# Nanobody design against ribosomal protein bS6

The binding site on small ribosomal subunit protein bS6, here from a candidate-phylum bacterium, posed a problem of mixed chemistry. Its β-strands and loops set aromatic and aliphatic side chains among charges of both signs, so a nanobody (VHH) had to cover greasy surface without leaving polar groups short of partners.

Target sequence: MIMKKYELTILFAKDNKEAESATTAILKGLGVKKIKSNSWGVKPLAYPIKKHTEALYIYFEFEADPKTAKELGLKLKLQENIIRSLLVIAE

Starting nanobody: QVQLQESGGGLVQAGGSLRLSCVASGRVFSLNWRVWFRQAPGKERKFVAAIIRGAPFYAESVKGRFTISRDNAKNTVHLQMNSLKPEDTAVYYCHSVSEEEGRAYWGKGTQVTVSS

Predicted starting complex, target first:
């Protein structure tokens, strides 16, 4: 098992109060390790995305093997409440 | 592949100013997110400021005092820090993300110490 460090930034609708806990539950359900999260709060967007002019930015750091990270990416694509997500490998 | 180098840290008295710089070098110049974090001794790393696709964002604790800017010609991002307070004392880290590569990069950090 080869563990890598990942960063995940998710943009949610500004009033989504359950966004952080729901995403943390997905990470835990996949067996992801060393989860750290930080809400950056509601921020204006440079341009509207799906008619939103603001988004709730939530930032995660965690460790996972690449297979688990790929599975996370697929699960996030199914989440209708996500305006945008970006999953990157950290170095 | 991409290397980030911070500069401009140091010791300054409360109320003073410092200007941090972060130069990106290497083969990749499509850094879509340019971010500053800071880490005080014994604390977790915290968001300070970012430029994401040209839009600046600030943590509430620094809003109005810090200004982030980007010089794309020099692959450099700056953090102008005014009205510094002792609670701003931390190691400041440059962080950048390439969406195209799916990769994030971190600098080694620069110490900022604000004395009362």
């Amino acid at each position: 098992m080869i563990m890598k460090k990942y960063e995940l930034t998710i943009l949610f609708a500004k009033d989504n109060k359950e966004a952080e806990s729901a995403t943390t539950a997905i990470l835990k359900g996949l067996g992801v390790k060393k989860i750290k999260s930080n809400s950056w709060g509601v921020k204006p967007l440079a341009y509207p995305i799906k008619k939103h002019t603001e988004a709730l930015y939530i930032y995660f750091e965690f460790e996972a093997d690449p297979k688990t990270a790929k599975e996370l990416g697929l699960k996030l694509k199914l989440q209708e409440n996500i305006i945008r997500s970006l999953l990157v490998i950290a170095e | 592949q991409v290397q980030l180098q911070e500069s401009g840290g140091g010791l300054v008295q409360a109320g003073g100013s410092l200007r941090l710089s972060c130069v990106a070098s290497g083969r990749v110049f499509s850094l879509n997110w340019r971010v500053w974090f800071r880490q005080a001794p014994g604390k977790e790393r915290k968001f300070v400021a970012a430029i994401i696709r040209g839009a600046p964002f600030y943590a509430e604790s620094v809003k109005g005092r810090f200004t982030i800017s980007r010089d794309n010609a020099k692959n450099t991002v700056h953090l102008q820090m005014n009205s510094l307070k002792p609670e701003d004392t931390a190691v400041y880290y440059c962080h950048s993300v390439s969406e195209e590569e799916g990769r994030a990069y971190w600098g080694k950090g620069t110490q900022v110490t604000v004395s009362s």

All structures and binding outcomes here were computed, and none was measured. Residues are numbered sequentially along each chain, not by an antibody scheme. Each round mutated the best nanobody so far, the incumbent, and was compared with it. The starting design could not be placed on the target with confidence.

## CDR3 and CDR1

Round 1 made G102L in CDR3, and predicted binding was greatly improved. The complex now took a definite shape, with a backbone hydrogen bond from Leu102 to the backbone of target Ile89. That bond needs no particular side chain, so replacing flexible glycine may have helped by steadying the loop against the target strand. This design became the incumbent.

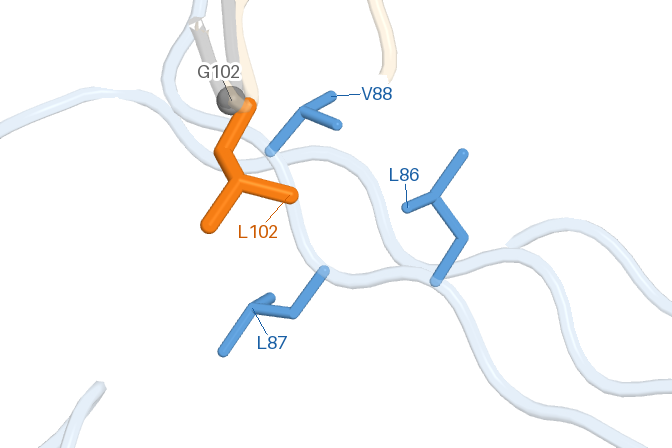
G102L near target Leu86, Leu87 and Val88, with the old side chain in gray, the new in orange and target residues in blue. Here and below, any dashes link polar atoms that lie close in one sampled model; a bond that most other predictions lack is treated as absent in the text.

Round 2, V35G in CDR1, left predicted binding essentially unchanged. Val35 had only grazed target Trp40, and glycine made no lasting contact. Elsewhere, binder Phe57 met Trp40, the backbone of binder Pro56 hydrogen-bonded to target Lys43, and binder Lys63 moved away from that same positive residue. Valine seemed to contribute little, but the incumbent stood.

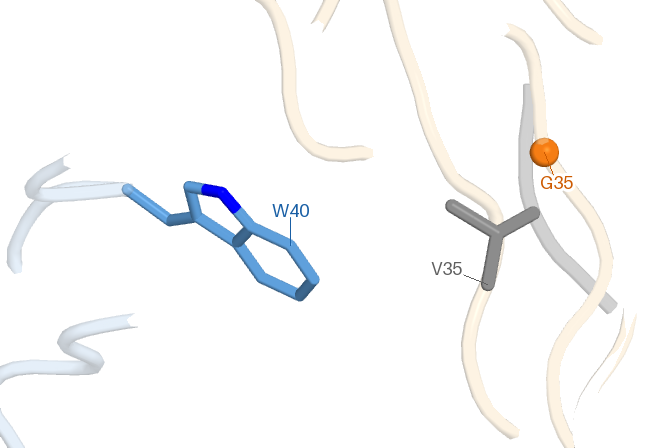
V35G beside target Trp40.

## CDR2 and position 103

Round 3 combined F57Q in CDR2 with R103W in CDR3, and predicted binding was sharply reduced. Binder Phe57 had rested against target Lys43 and Tyr57, and binder Arg103 against target Ile89. The double mutant had no reliable placement, and the loss could not be assigned to either change.

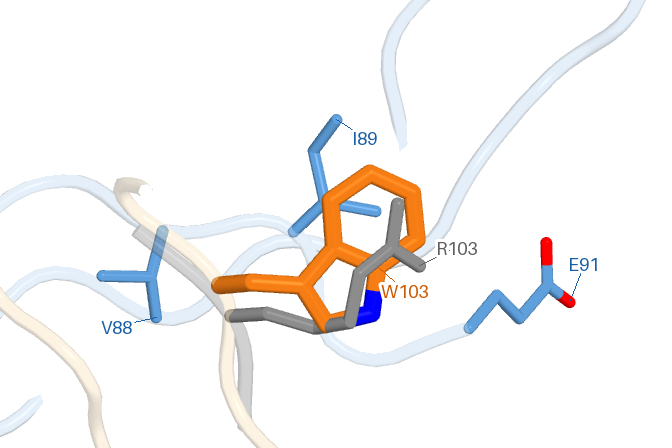
R103W with target Val88, Ile89 and Glu91.

In round 4, F57V reduced predicted binding. Valine kept the contact with target Lys43 but not with target Tyr57, and binder Lys63 again moved away from Lys43. The small side chain probably covered too little of this patch.

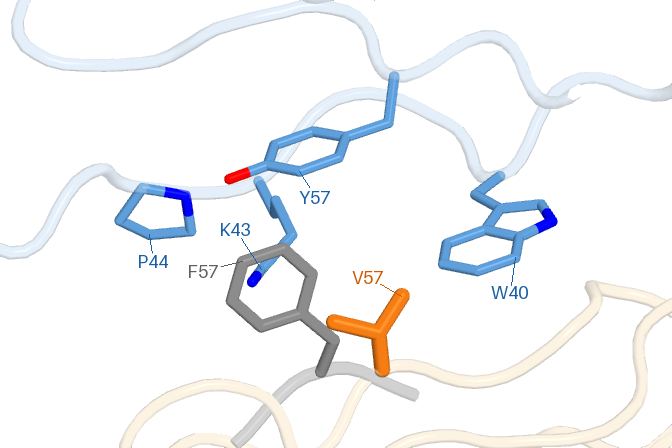
F57V among target Trp40, Lys43, Pro44 and Tyr57.

With I52Y in CDR2, round 5 greatly reduced predicted binding. Ile52 had lightly touched target Trp40 and Tyr57, whereas tyrosine only brushed target Arg84. Binder Trp33 also lost target Leu86, suggesting that the larger ring disturbed nearby packing.

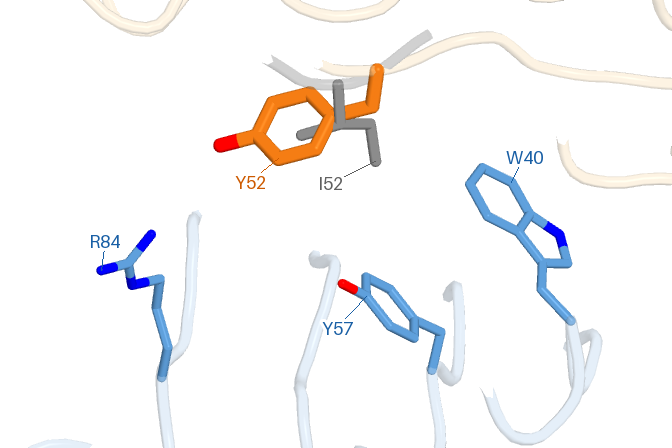
I52Y with target Trp40, Tyr57 and Arg84.

Round 6 tested R103L, and predicted binding was much reduced. Arg103 had lain against target Ile89, and with leucine the model could no longer settle on an arrangement. Although that neighbor is hydrophobic, arginine's length or charge apparently mattered, perhaps because target Glu91 lies nearby.

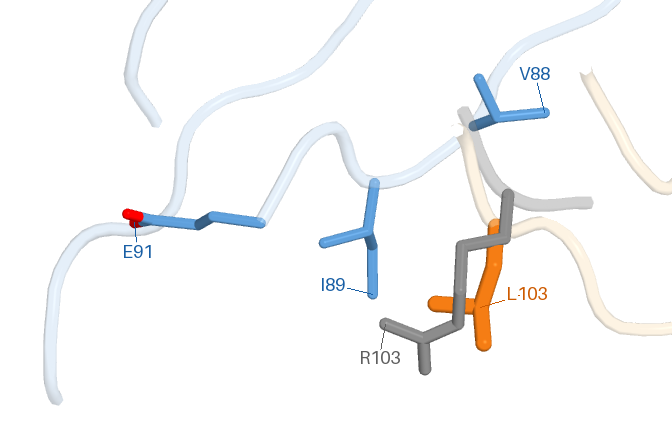
R103L near target Val88, Ile89 and Glu91.

Predicted binding was improved in round 7 by F57I. Isoleucine kept target Lys43 and exchanged target Tyr57 for Trp40, which binder Trp33 stopped touching. Binder Glu60 formed a salt bridge with Lys43, while binder Lys63 withdrew from it. Valine had also shed the Tyr57 contact and the Lys63 repulsion, so the gain more likely came from isoleucine's extra reach and the new charge pair. F57I was carried forward.

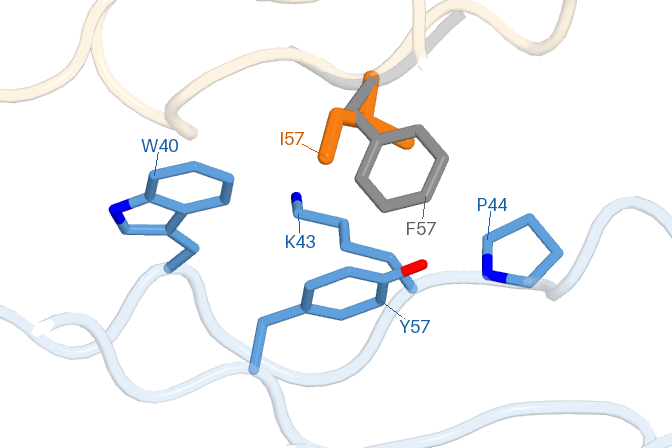
F57I among target Trp40, Lys43, Pro44 and Tyr57.

Round 8 paired I52L with R53K in CDR2, and predicted binding was strongly reduced. Leu52 pressed more firmly on target Tyr57, and Lys53 made no persistent contact, whereas Arg53 had sat near the similarly charged target Arg84. Binder Ala55 lost target Ala46, and target Lys43 lost its bonds to the binder's Tyr58 backbone and Glu60. The loop seemed to have shifted, though neither mutation could be singled out.

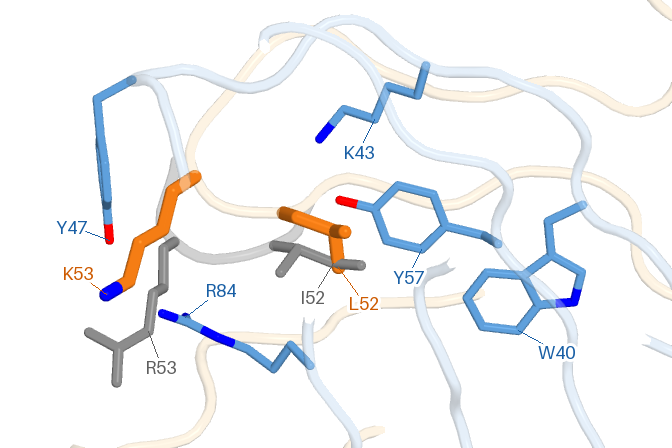
I52L and R53K with target Trp40, Lys43, Tyr47, Tyr57 and Arg84.

R53Y, in round 9, also left predicted binding greatly reduced. Tyrosine removed the apparent repulsion with target Arg84 and lay against both that residue and target Tyr47, while binder Val97 gained contact with target Leu86. These changes looked favorable and did not explain the result.

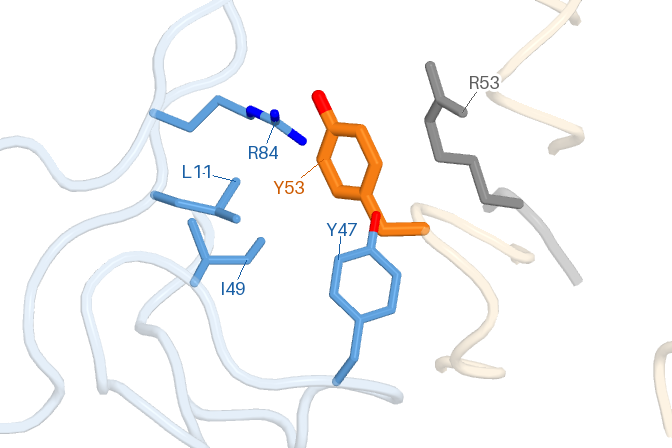
R53Y near target Leu11, Tyr47, Ile49 and Arg84.

## The sheet face and its neighboring loops

Round 10 introduced W33V in CDR1, and predicted binding was severely reduced. Trp33 had covered target Thr9 and Leu86, and the valine variant could not be positioned reliably. A short branched side chain probably could not span the sheet as the broad indole did.

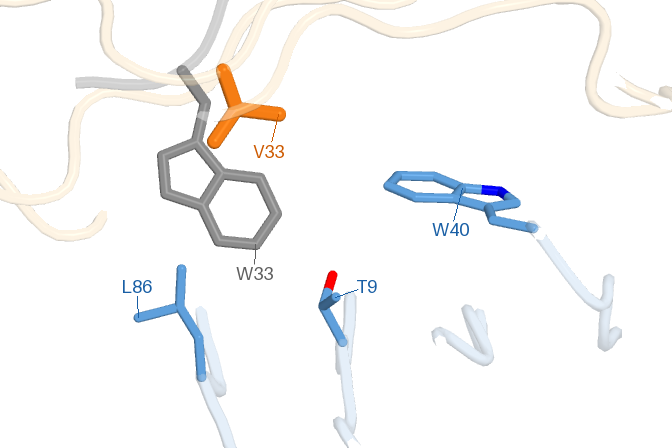
W33V with target Thr9, Trp40 and Leu86.

In round 11, R53Y together with A104I in CDR3 greatly reduced predicted binding. Binder Arg53 had been near target Arg84, while binder Ala104 had touched target Ala90 and hydrogen-bonded, backbone to backbone, with target Ile89 and Glu91. No dependable complex remained. Isoleucine may have crowded this close approach, but R53Y was already damaging alone.

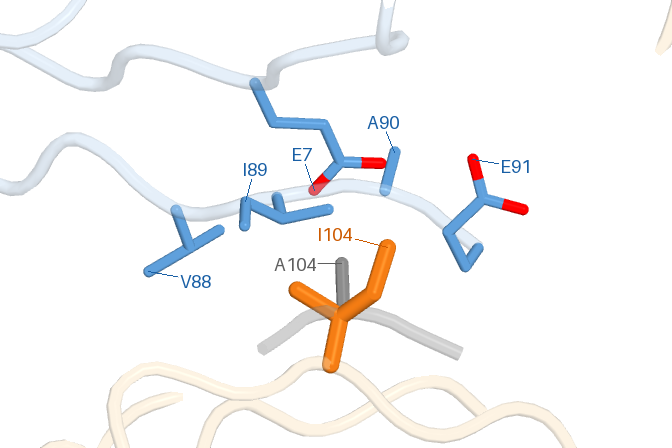
A104I beside target Glu7, Val88, Ile89, Ala90 and Glu91.

Round 12 made S98N in CDR3, which reduced predicted binding. Neither serine nor asparagine held a contact with the target. Binder Trp33 regained target Trp40, but binder Glu60 lost its salt bridge to target Lys43, so the effect was probably indirect.

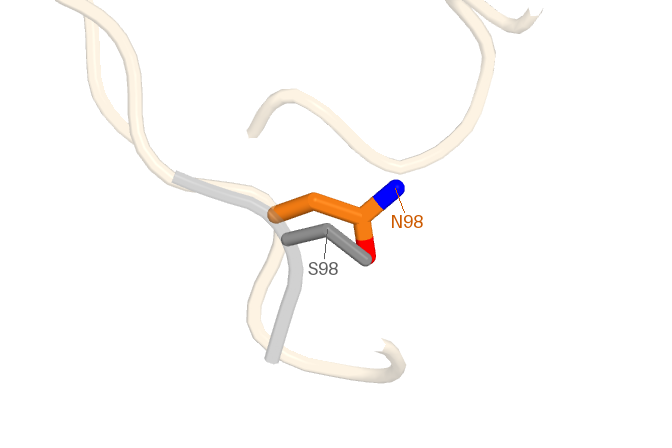
S98N, with no target residue close enough to be drawn.

Round 13 brought A55R in CDR2 and V97I in CDR3, and predicted binding was improved. Arg55 kept alanine's contact with target Ala46 and also reached target Pro44. Ile97 sat firmly on target Leu86 and Val88, which valine had only skimmed, and binder Trp33 recovered target Trp40. Both longer side chains plausibly filled spare room, but their contributions were not separated. The pair entered the incumbent.

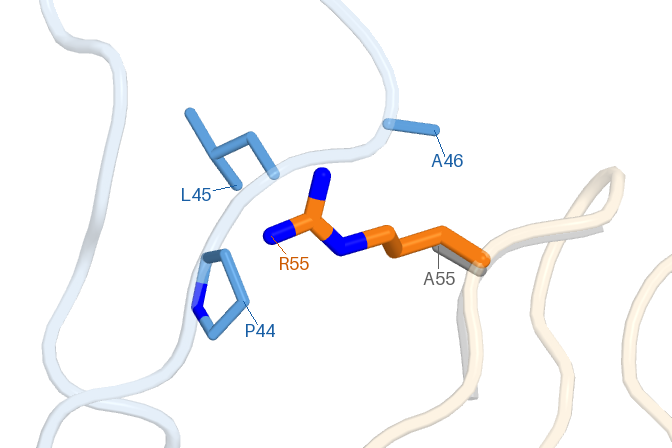
A55R beside target Pro44, Leu45 and Ala46.

## CDR3 along the target strands

L102F in round 14 markedly reduced predicted binding. Phenylalanine kept the backbone bond to target Ile89 and added contact with target Leu86. However, binder Ile97 lost Leu86, binder Ile57 lost target Pro44, and the salt bridge from binder Glu60 to target Lys43 broke. The ring may have displaced Ile97 and shifted the nanobody.

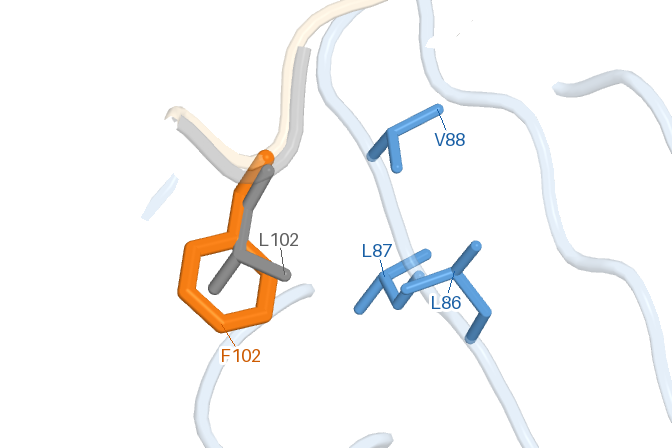
L102F near target Leu86, Leu87 and Val88.

Round 15 combined E99R and A104P, and predicted binding was greatly reduced. Binder Glu99 had formed a salt bridge with target Arg84 and touched target Leu86, and binder Ala104 had paired with the target backbone. The variant's placement was uncertain. Arginine would repel Arg84, and proline has no backbone NH to donate, so either could have been responsible.

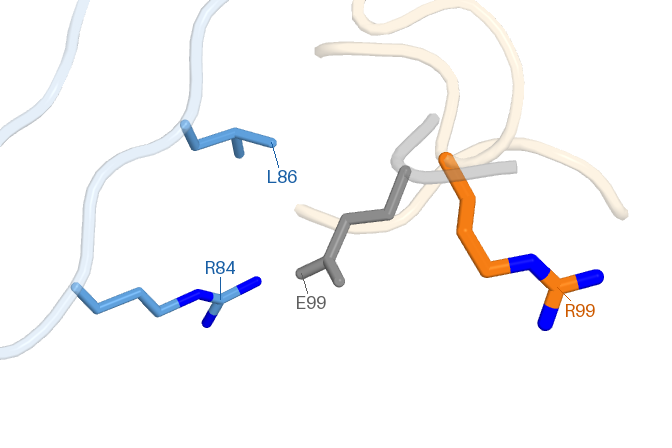
E99R near target Arg84 and Leu86, with the variant laid onto the earlier design's pose.

In round 16, predicted binding was heavily reduced by H95Y. Like histidine, tyrosine touched and hydrogen-bonded to target Glu7, but binder Ile97 lost target Val88 and binder Ala104 lost target Ala90. The longer side chain may have propped CDR3 away from the sheet.

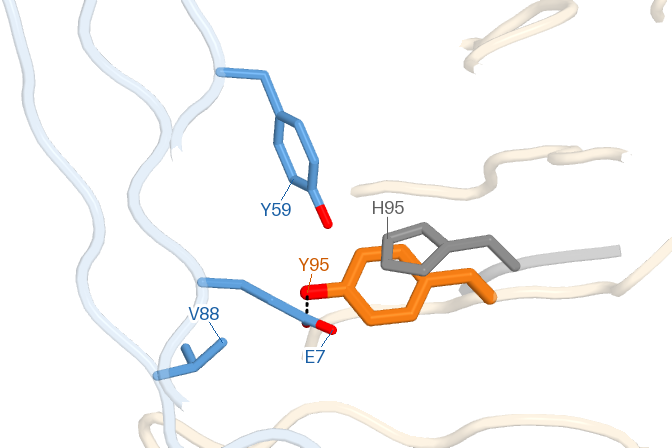
H95Y with target Glu7, Tyr59 and Val88.

Round 17 tried H95R, and predicted binding was again far reduced. Arginine might have paired with target Glu7, histidine's partner, yet no trustworthy complex emerged. Taken with the tyrosine result, this suggested that compact size mattered more here than opposite charge.

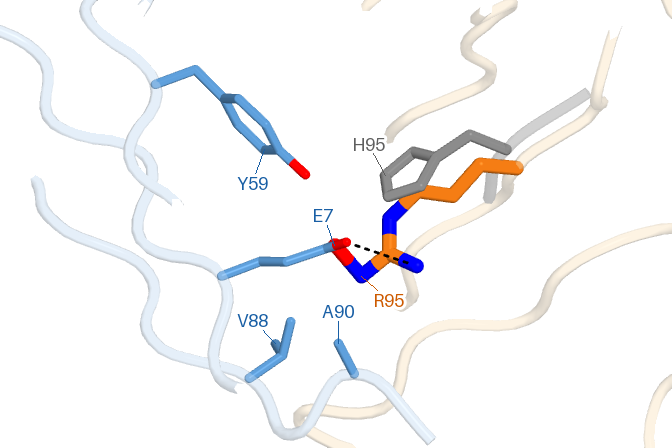
H95R with target Glu7, Tyr59, Val88 and Ala90.

## What the target wants from a binder

The best design was the incumbent from round 13, carrying A55R, F57I, V97I and G102L. Its interface was modelled with confidence, and predicted binding was greatly improved over the start.

Final nanobody: QVQLQESGGGLVQAGGSLRLSCVASGRVFSLNWRVWFRQAPGKERKFVAAIIRGRPIYAESVKGRFTISRDNAKNTVHLQMNSLKPEDTAVYYCHSISEEELRAYWGKGTQVTVSS

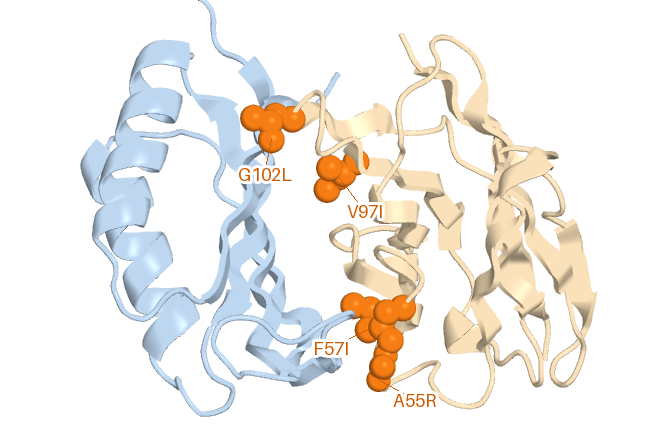
The final complex, with the target in pale blue, the binder in pale orange and side chains that differ from the start as orange spheres.

The predictions favored a CDR3 whose backbone paired with target Ile89 and Glu91, with leucine at binder position 102, arginine at 103 and a small alanine at 104. On the sheet face, they favored the binder's broad Trp33 over target Thr9, Trp40 and Leu86, and its aliphatic Ile97 on target Leu86 and Val88. In CDR2, isoleucine at 57 suited target Trp40, Lys43 and Pro44, with a long Arg55 reaching target Pro44 and Ala46. Arg55 and Ile97 were supported only as a pair.

Polar partners completed the modelled interface: the binder's compact His95 and its Trp106 met target Glu7, its Glu99 met target Arg84, and its Glu60 and Tyr58 backbone met target Lys43. The binder's framework residues Phe37, Arg45 and Phe47 also made contacts but were never varied.

The predictions disfavored smaller side chains at binder positions 33 and 57, bulkier ones at 52, 95 and 102, and the tested replacements of Arg53, Ser98 and Arg103. A new local contact was seldom worth disturbing the sheet packing or the salt bridge to target Lys43.